Client: The target is a stress-response A/B barrel domain-containing protein from Microbotryomycetes: MSTITHFVAFRYKATTSDAEQHLVGSSFLALQDQCEHPQRGGKYLTVTGGRNNSPEGFAKGFEHAWVVTFASEEDRAYYLDHDPAHLKFKELAGQHIEDLFVFDFEQGVF

The starting nanobody, numbered sequentially, is: DVQLVESGGGLVQPGGSLRLSCAASESIAGVIVFAWYRQGPGEQRELVAVINLHDRMSYADSVKGRFTISRDNAKNMVYLLMSNLRPEDTAVYYCNRINNEPWGQGTQVTVSS

Co-folded model of the target and the binder:
């Protein structure tokens, strides 16, 4: 049983307003409720996230970040390639982001 | 998905106020985000206001200080309180919970002298 952590951070276009950033950020959180697995039914991932508030200054211009947790590689594959809520979210986010960072891992695996 | 029906629009003089309502067909208590949009004649749909479940509210610069978004989970309602209305606020206003298609019919707000 391998839990997968999927970390995402966005840097927004200079033209993206505060309201648009908020819309994207909250829409990402909403994926926890909107993403449902077609075979098992029901929710299959968790999302936590928010605006960078680190005082250390190492965010490299990234403004929002989220952590998504999957119970399996199969769940991650469905999310990435097929989940209609995620695919529609990518359309929204793509209008506003300048760059993104994605990093996936399993706990304790180095 | 939750069906959303907008109401409360109308004709109002500049400087006036209106409260728009967005009625949901199901409980909204767990819904993370709602937004109001508007679309003027021949224009693209514009984001006006956002509210999320963490009591964070954000507004387009053009309406900041004049409009207030709110939600009442007990009544399954989302509101947009508009004050100090201007002719440029004339538009069809839509409520949406992100990725909810199709859009509703909207509610027309007309601000004219």

Consultant: Every structure and outcome here is a model prediction, and none has been measured.

Client: In CDR2, V50 rests against target H22 and L23, while R56 sits near the target's like-charged R51. Would V50→F + R56→S be a step backward?

Consultant: Yes, predicted binding worsens. F50 also reaches target S26 and S56 hydrogen-bonds to H22, but binder N52 loses its bond to H22 and framework L47 leaves target A19 and E20. The bulky ring may shift the binder, though neither substitution is isolated.

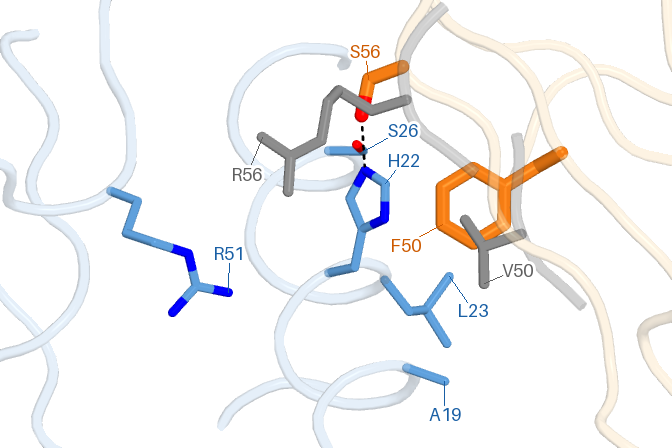
V50→F + R56→S near target H22, L23, S26 and R51, with old side chains gray, new ones orange and target residues blue. These views use one predicted model apiece and draw its polar contacts as dashes; a bond that most other predictions lack is treated as absent in the text.

Client: G30 in CDR1 grazes target D33, and S58 in CDR2 contacts target A19 and H22, hydrogen-bonding to the latter. Is the G30→R + S58→L version a better binder?

Consultant: No, it is predicted to be far poorer, with no reliable binding mode. Leucine cannot make serine's side-chain hydrogen bond, and arginine removes glycine's flexibility; either could be responsible.

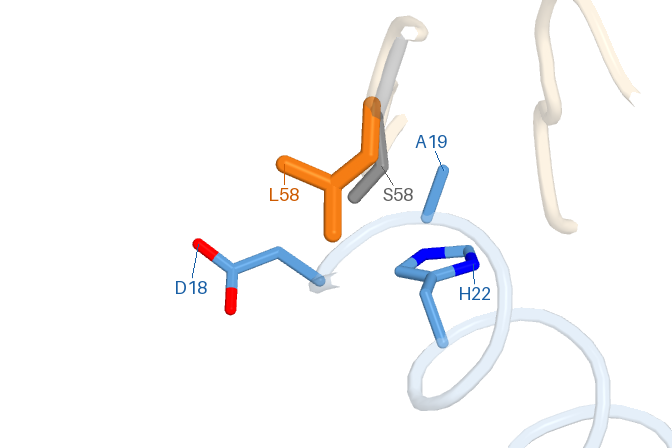
S58→L beside target D18, A19 and H22.

Client: I32 in CDR1 lies against target L29 and A30. Which direction does affinity move with I32→L?

Consultant: Sharply downward in the prediction, and the model cannot place the binder with confidence. Leucine is the same size but branches farther from the backbone, so shape probably matters here.

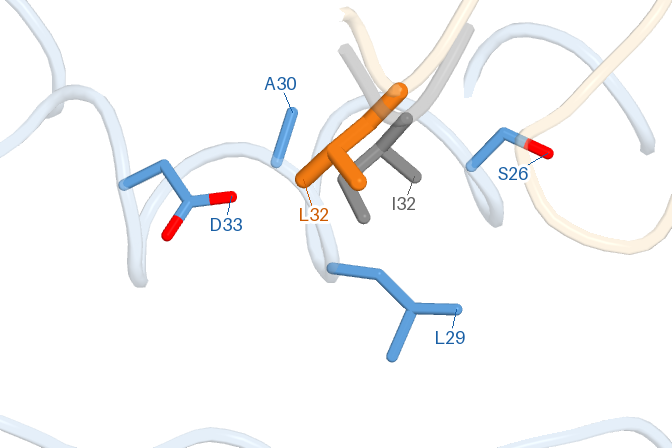
I32→L beside target S26, L29, A30 and D33.

Client: At that same contact with target L29 and A30, is binding enhanced by I32→V?

Consultant: Yes, predicted binding is enhanced, and this design becomes the incumbent. V32 keeps both contacts, and binder R56 no longer sits close to target R51. Valine retains isoleucine's early branch with one carbon fewer, which may fit this helix surface more easily.

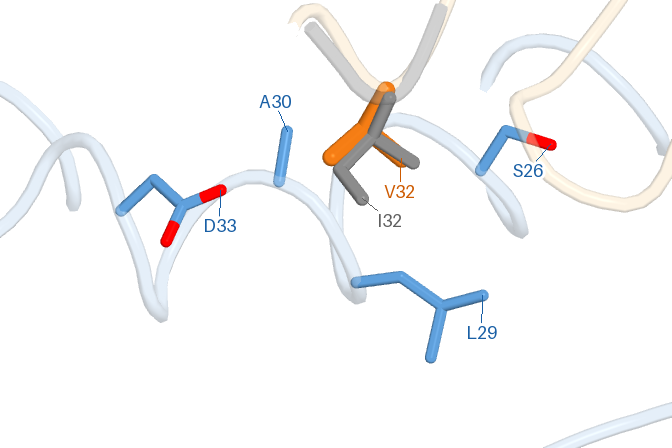
I32→V beside target S26, L29, A30 and D33.

Client: In CDR2, V50 now touches target A19, H22 and L23, N52 hydrogen-bonds to H22 and S26, and Y59 skims A19. Is the binder worse after V50→M + N52→F + Y59→G?

Consultant: Yes, it is expected to bind far worse, and no dependable pose emerges. Added bulk, lost hydrogen bonds and a loosened backbone are all plausible causes.

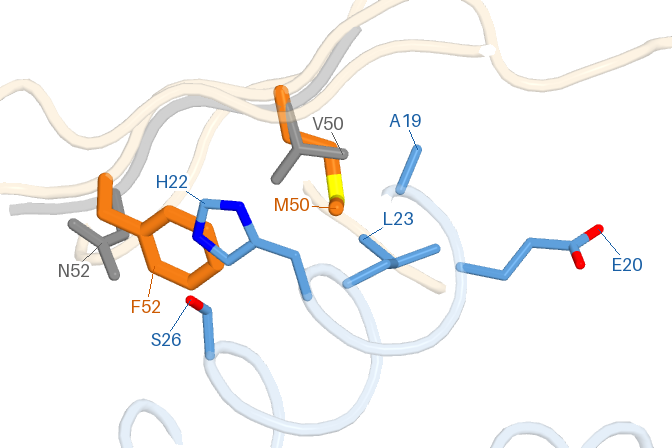
N52→F and V50→M, overlaid on the incumbent's pose, near target A19, E20, H22, L23 and S26.

Client: I'm worried that V50→I alone might wreck binding, given valine's contacts with target A19, H22 and L23. Should I be?

Consultant: Yes, binding is predicted to worsen. I50 keeps H22 and L23 but loses A19. As with phenylalanine and methionine, the result suggests little room beyond valine.

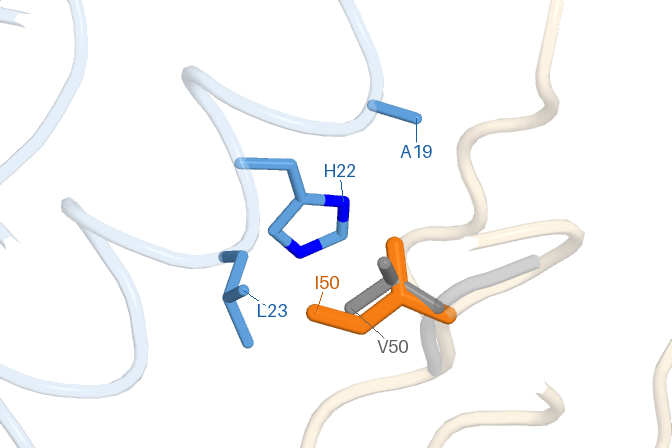
V50→I beside target A19, H22 and L23.

Client: Y59 has only a glancing contact with target A19. Would Y59→D be a step backward?

Consultant: Yes, modelled binding weakens. D59 stays just as peripheral, and binder R56 gains a backbone hydrogen bond with target H22. The contacts don't explain the decline.

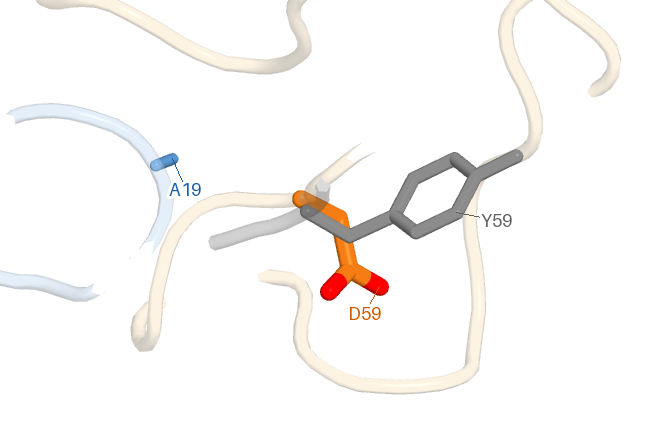
Y59→D beside target A19.

Client: N52 hydrogen-bonds to target H22 and S26, and S58 contacts A19 and bonds to H22. In CDR3, I98 touches target S27 and L92 and has a backbone hydrogen bond with Q34. Does N52→Y + S58→D + I98→F make a better binder than the incumbent?

Consultant: No, a far poorer one by prediction, without a credible pose. Two rings and a charge arrive together, so no single substitution can be blamed.

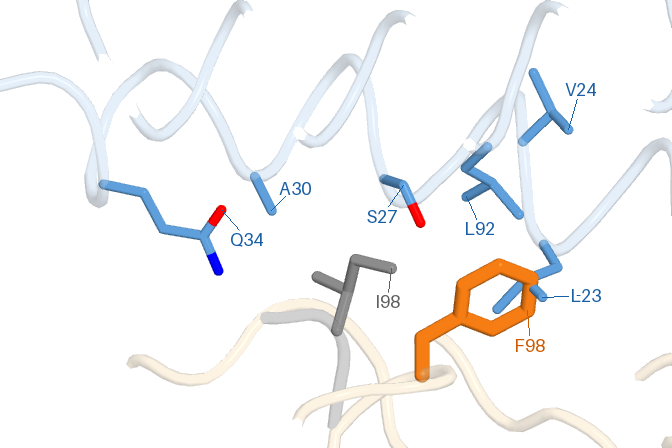
I98→F, overlaid on the incumbent's pose, among target L23, V24, S27, A30, Q34 and L92.

Client: V33 in CDR1 sits on target S26, R56 brushes H22, and N99 in CDR3 hydrogen-bonds to Q34 and touches K88. Which way does affinity move with V33→F + R56→S + N99→P?

Consultant: Steeply downward, the model predicts, and it finds no convincing placement. A ring at position 33 could crowd the target helix, but the other substitutions may contribute.

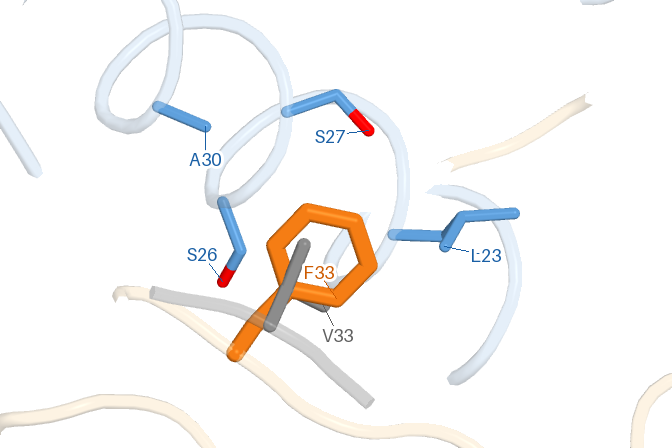
V33→F beside target L23, S26, S27 and A30.

Client: In CDR3, I98 contacts target S27, L92 and Q34, N99 contacts Q34 and K88, and N100 has no lasting partner. Is binding enhanced by I98→F + N99→P + N100→P?

Consultant: Yes, the prediction improves, making this the incumbent. F98 keeps target S27 and L92 and adds K88 and F89, P99 leans on Q34, and P100 remains free. Both earlier hydrogen bonds to Q34 from these positions disappear. The ring probably fills a largely nonpolar patch between helices while the prolines stiffen the loop, but the credit belongs to the set.

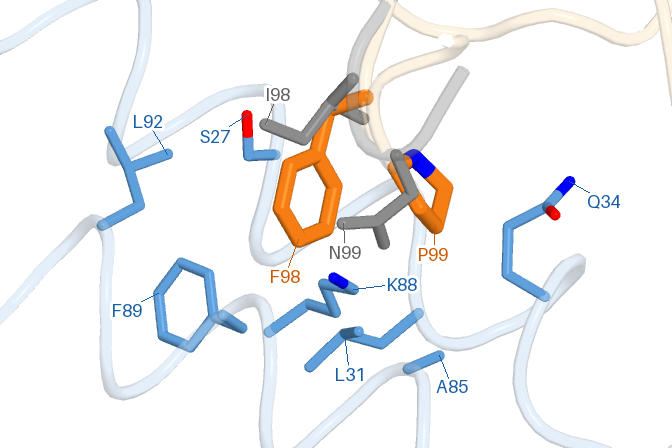
I98→F and N99→P among target S27, L31, Q34, A85, K88, F89 and L92.

Client: V33 still rests on target S26. Is the binder worse after V33→Y?

Consultant: Yes, predicted binding is far worse, with no trustworthy pose. This substitution stands alone, which strengthens the inference that a ring is hard to accommodate here.

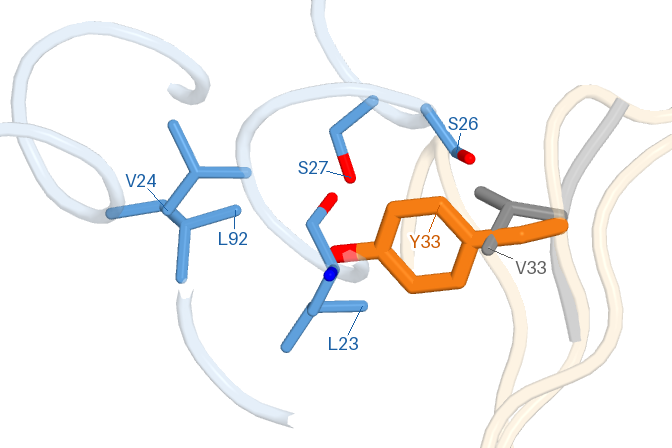
V33→Y, overlaid on the incumbent's pose, near target L23, V24, S26, S27 and L92.

Client: Y59 hardly reaches target A19. Should I worry that Y59→N might wreck binding?

Consultant: No, it seems to leave predicted binding alone, and the incumbent stays. N59 also just grazes A19. Since asparagine is tolerated and the similarly sized aspartate is not, the earlier problem may be negative charge rather than the missing ring.

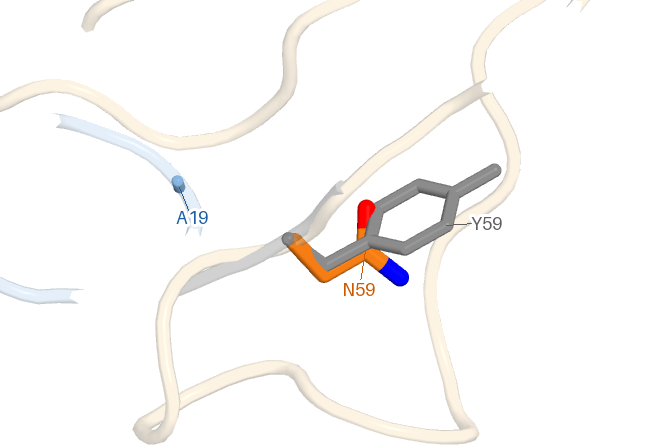
Y59→N beside target A19.

Client: V33 touches target S26, while in CDR3 R97 hydrogen-bonds to target Q34 and P99 lies against it. Would V33→L + R97→L + P99→N be a step backward?

Consultant: Yes, a large one in the prediction, leaving the pose unresolved. The design enlarges position 33, removes arginine's hydrogen-bonding group and frees the loop, and any of these might hurt.

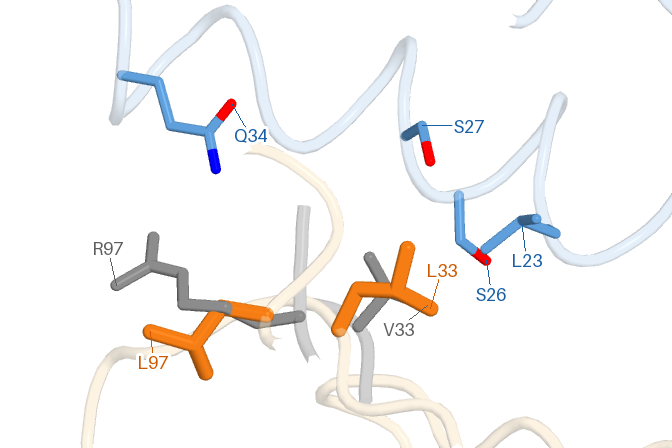
V33→L and R97→L near target L23, S26, S27 and Q34.

Client: N52 hydrogen-bonds to target H22 and S26, and R56 only skims H22. Is the N52→Y + R56→D version better than the incumbent?

Consultant: Yes, it is the better predicted binder and takes over as incumbent. Y52 lies against target S26 and L29, while D56 touches and hydrogen-bonds to H22. Binder G30 gains a backbone bond with target Q34, and P99 and P100 reach A85 and K88, although V50 loses A19 and S58 loses its H22 bond. The pair plausibly divides the work, with the ring covering the helix and aspartate engaging the histidine.

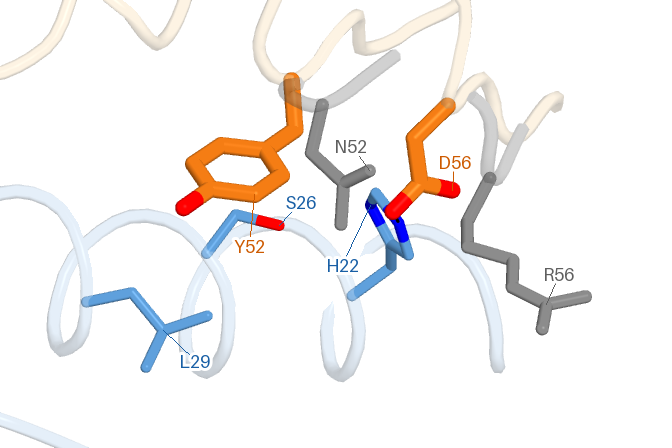
N52→Y + R56→D beside target H22, S26 and L29.

Client: S58 now sits against target A19 and H22. Which direction does affinity move with S58→D?

Consultant: Far downward, as modelled. D58 keeps both contacts and hydrogen-bonds to H22, but binder Y52 shifts from target L29 toward H22 and L23, V33 trades S26 for L23, and G30 loses its bond with Q34. A second carboxylate near D56 may pull the binder out of register, so an added hydrogen bond need not be a gain.

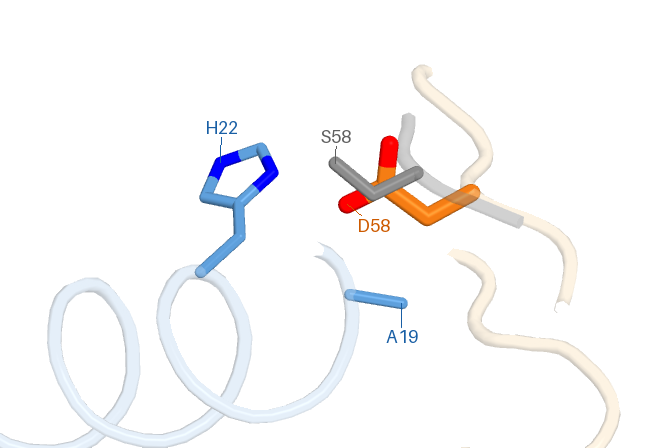
S58→D beside target A19 and H22.

Client: With V33 on target S26 and S58 on A19 and H22, is binding enhanced by V33→Y + S58→D?

Consultant: No, predicted binding is diminished. Y33 contacts target L23 and S27, hydrogen-bonding to S27, and D58 bonds to H22. Meanwhile binder D56 loses its H22 bond, Y52 leaves L29 and G30 loses Q34. The drop is smaller than with S58→D alone, so a shifted pose may make room for tyrosine, without matching the incumbent.

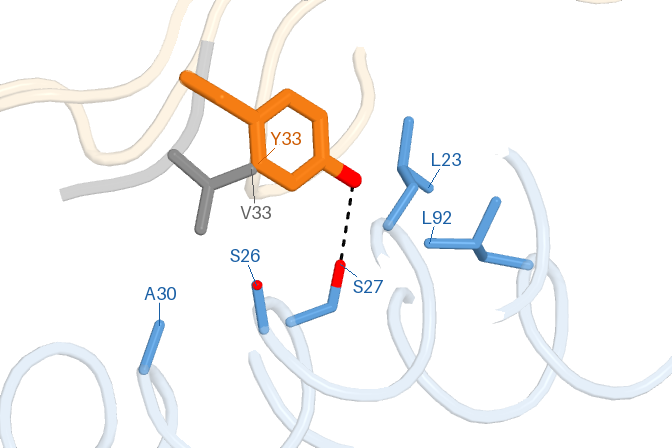
V33→Y among target L23, S26, S27, A30 and L92.

Client: Y52 covers target S26 and L29, and F98 nestles among S27, L31, K88, F89 and L92. Is the binder worse after Y52→F + F98→Y?

Consultant: Yes, it is expected to bind far worse, and no confident arrangement is found. One ring loses a hydroxyl and the other gains one. Burying a polar group beside target L31, F89 and L92 could be costly, but the loss at position 52 may matter too.

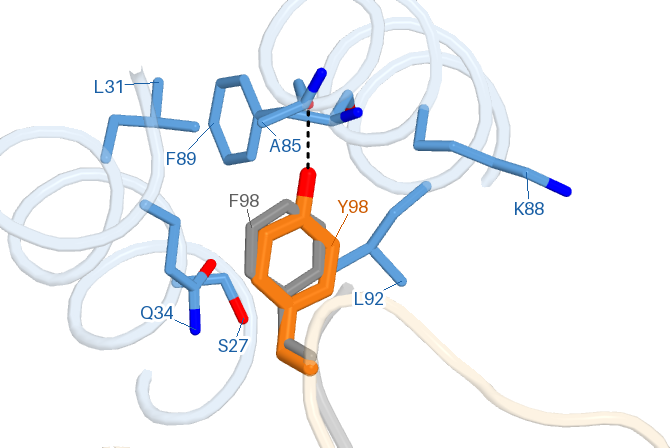
F98→Y among target S27, L31, Q34, A85, K88, F89 and L92.

Client: Which design is best overall?

Consultant: The one carrying I32→V + N52→Y + R56→D + I98→F + N99→P + N100→P. It is predicted to bind far better than the start, with a confidently modelled interface: DVQLVESGGGLVQPGGSLRLSCAASESIAGVVVFAWYRQGPGEQRELVAVIYLHDDMSYADSVKGRFTISRDNAKNMVYLLMSNLRPEDTAVYYCNRFPPEPWGQGTQVTVSS

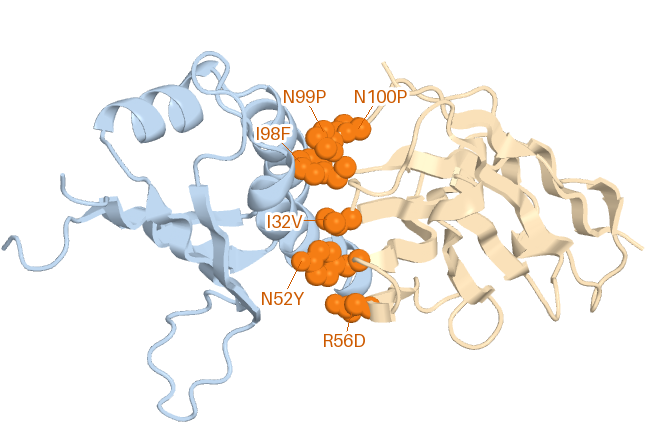
The final complex, with the target pale blue, the binder pale orange and side chains that differ from the start as orange spheres.

Client: What does this target want from a binder?

Consultant: The predictions favor compact side chains along the target helix from A19 to A30: binder V32 on A30, V33 on S26, V50 on H22 and L23, and S58 on A19 and H22. Framework L47 covers target A19, E20 and L23.

They favor rings at two sites, each gained as part of a set. Binder Y52 lies over target S26 and L29, partnered by D56 bonding to H22. Binder F98 sits among target S27, L31, K88, F89 and L92, followed by prolines touching Q34, A85 and K88. Binder R97 and the G30 backbone supply hydrogen bonds to target Q34.

They disfavor leucine at binder position 32, extra bulk at 33 or 50, aspartate at 58 or 59, and the paired exchange of tyrosine and phenylalanine at 52 and 98. Position 59 does tolerate neutral asparagine.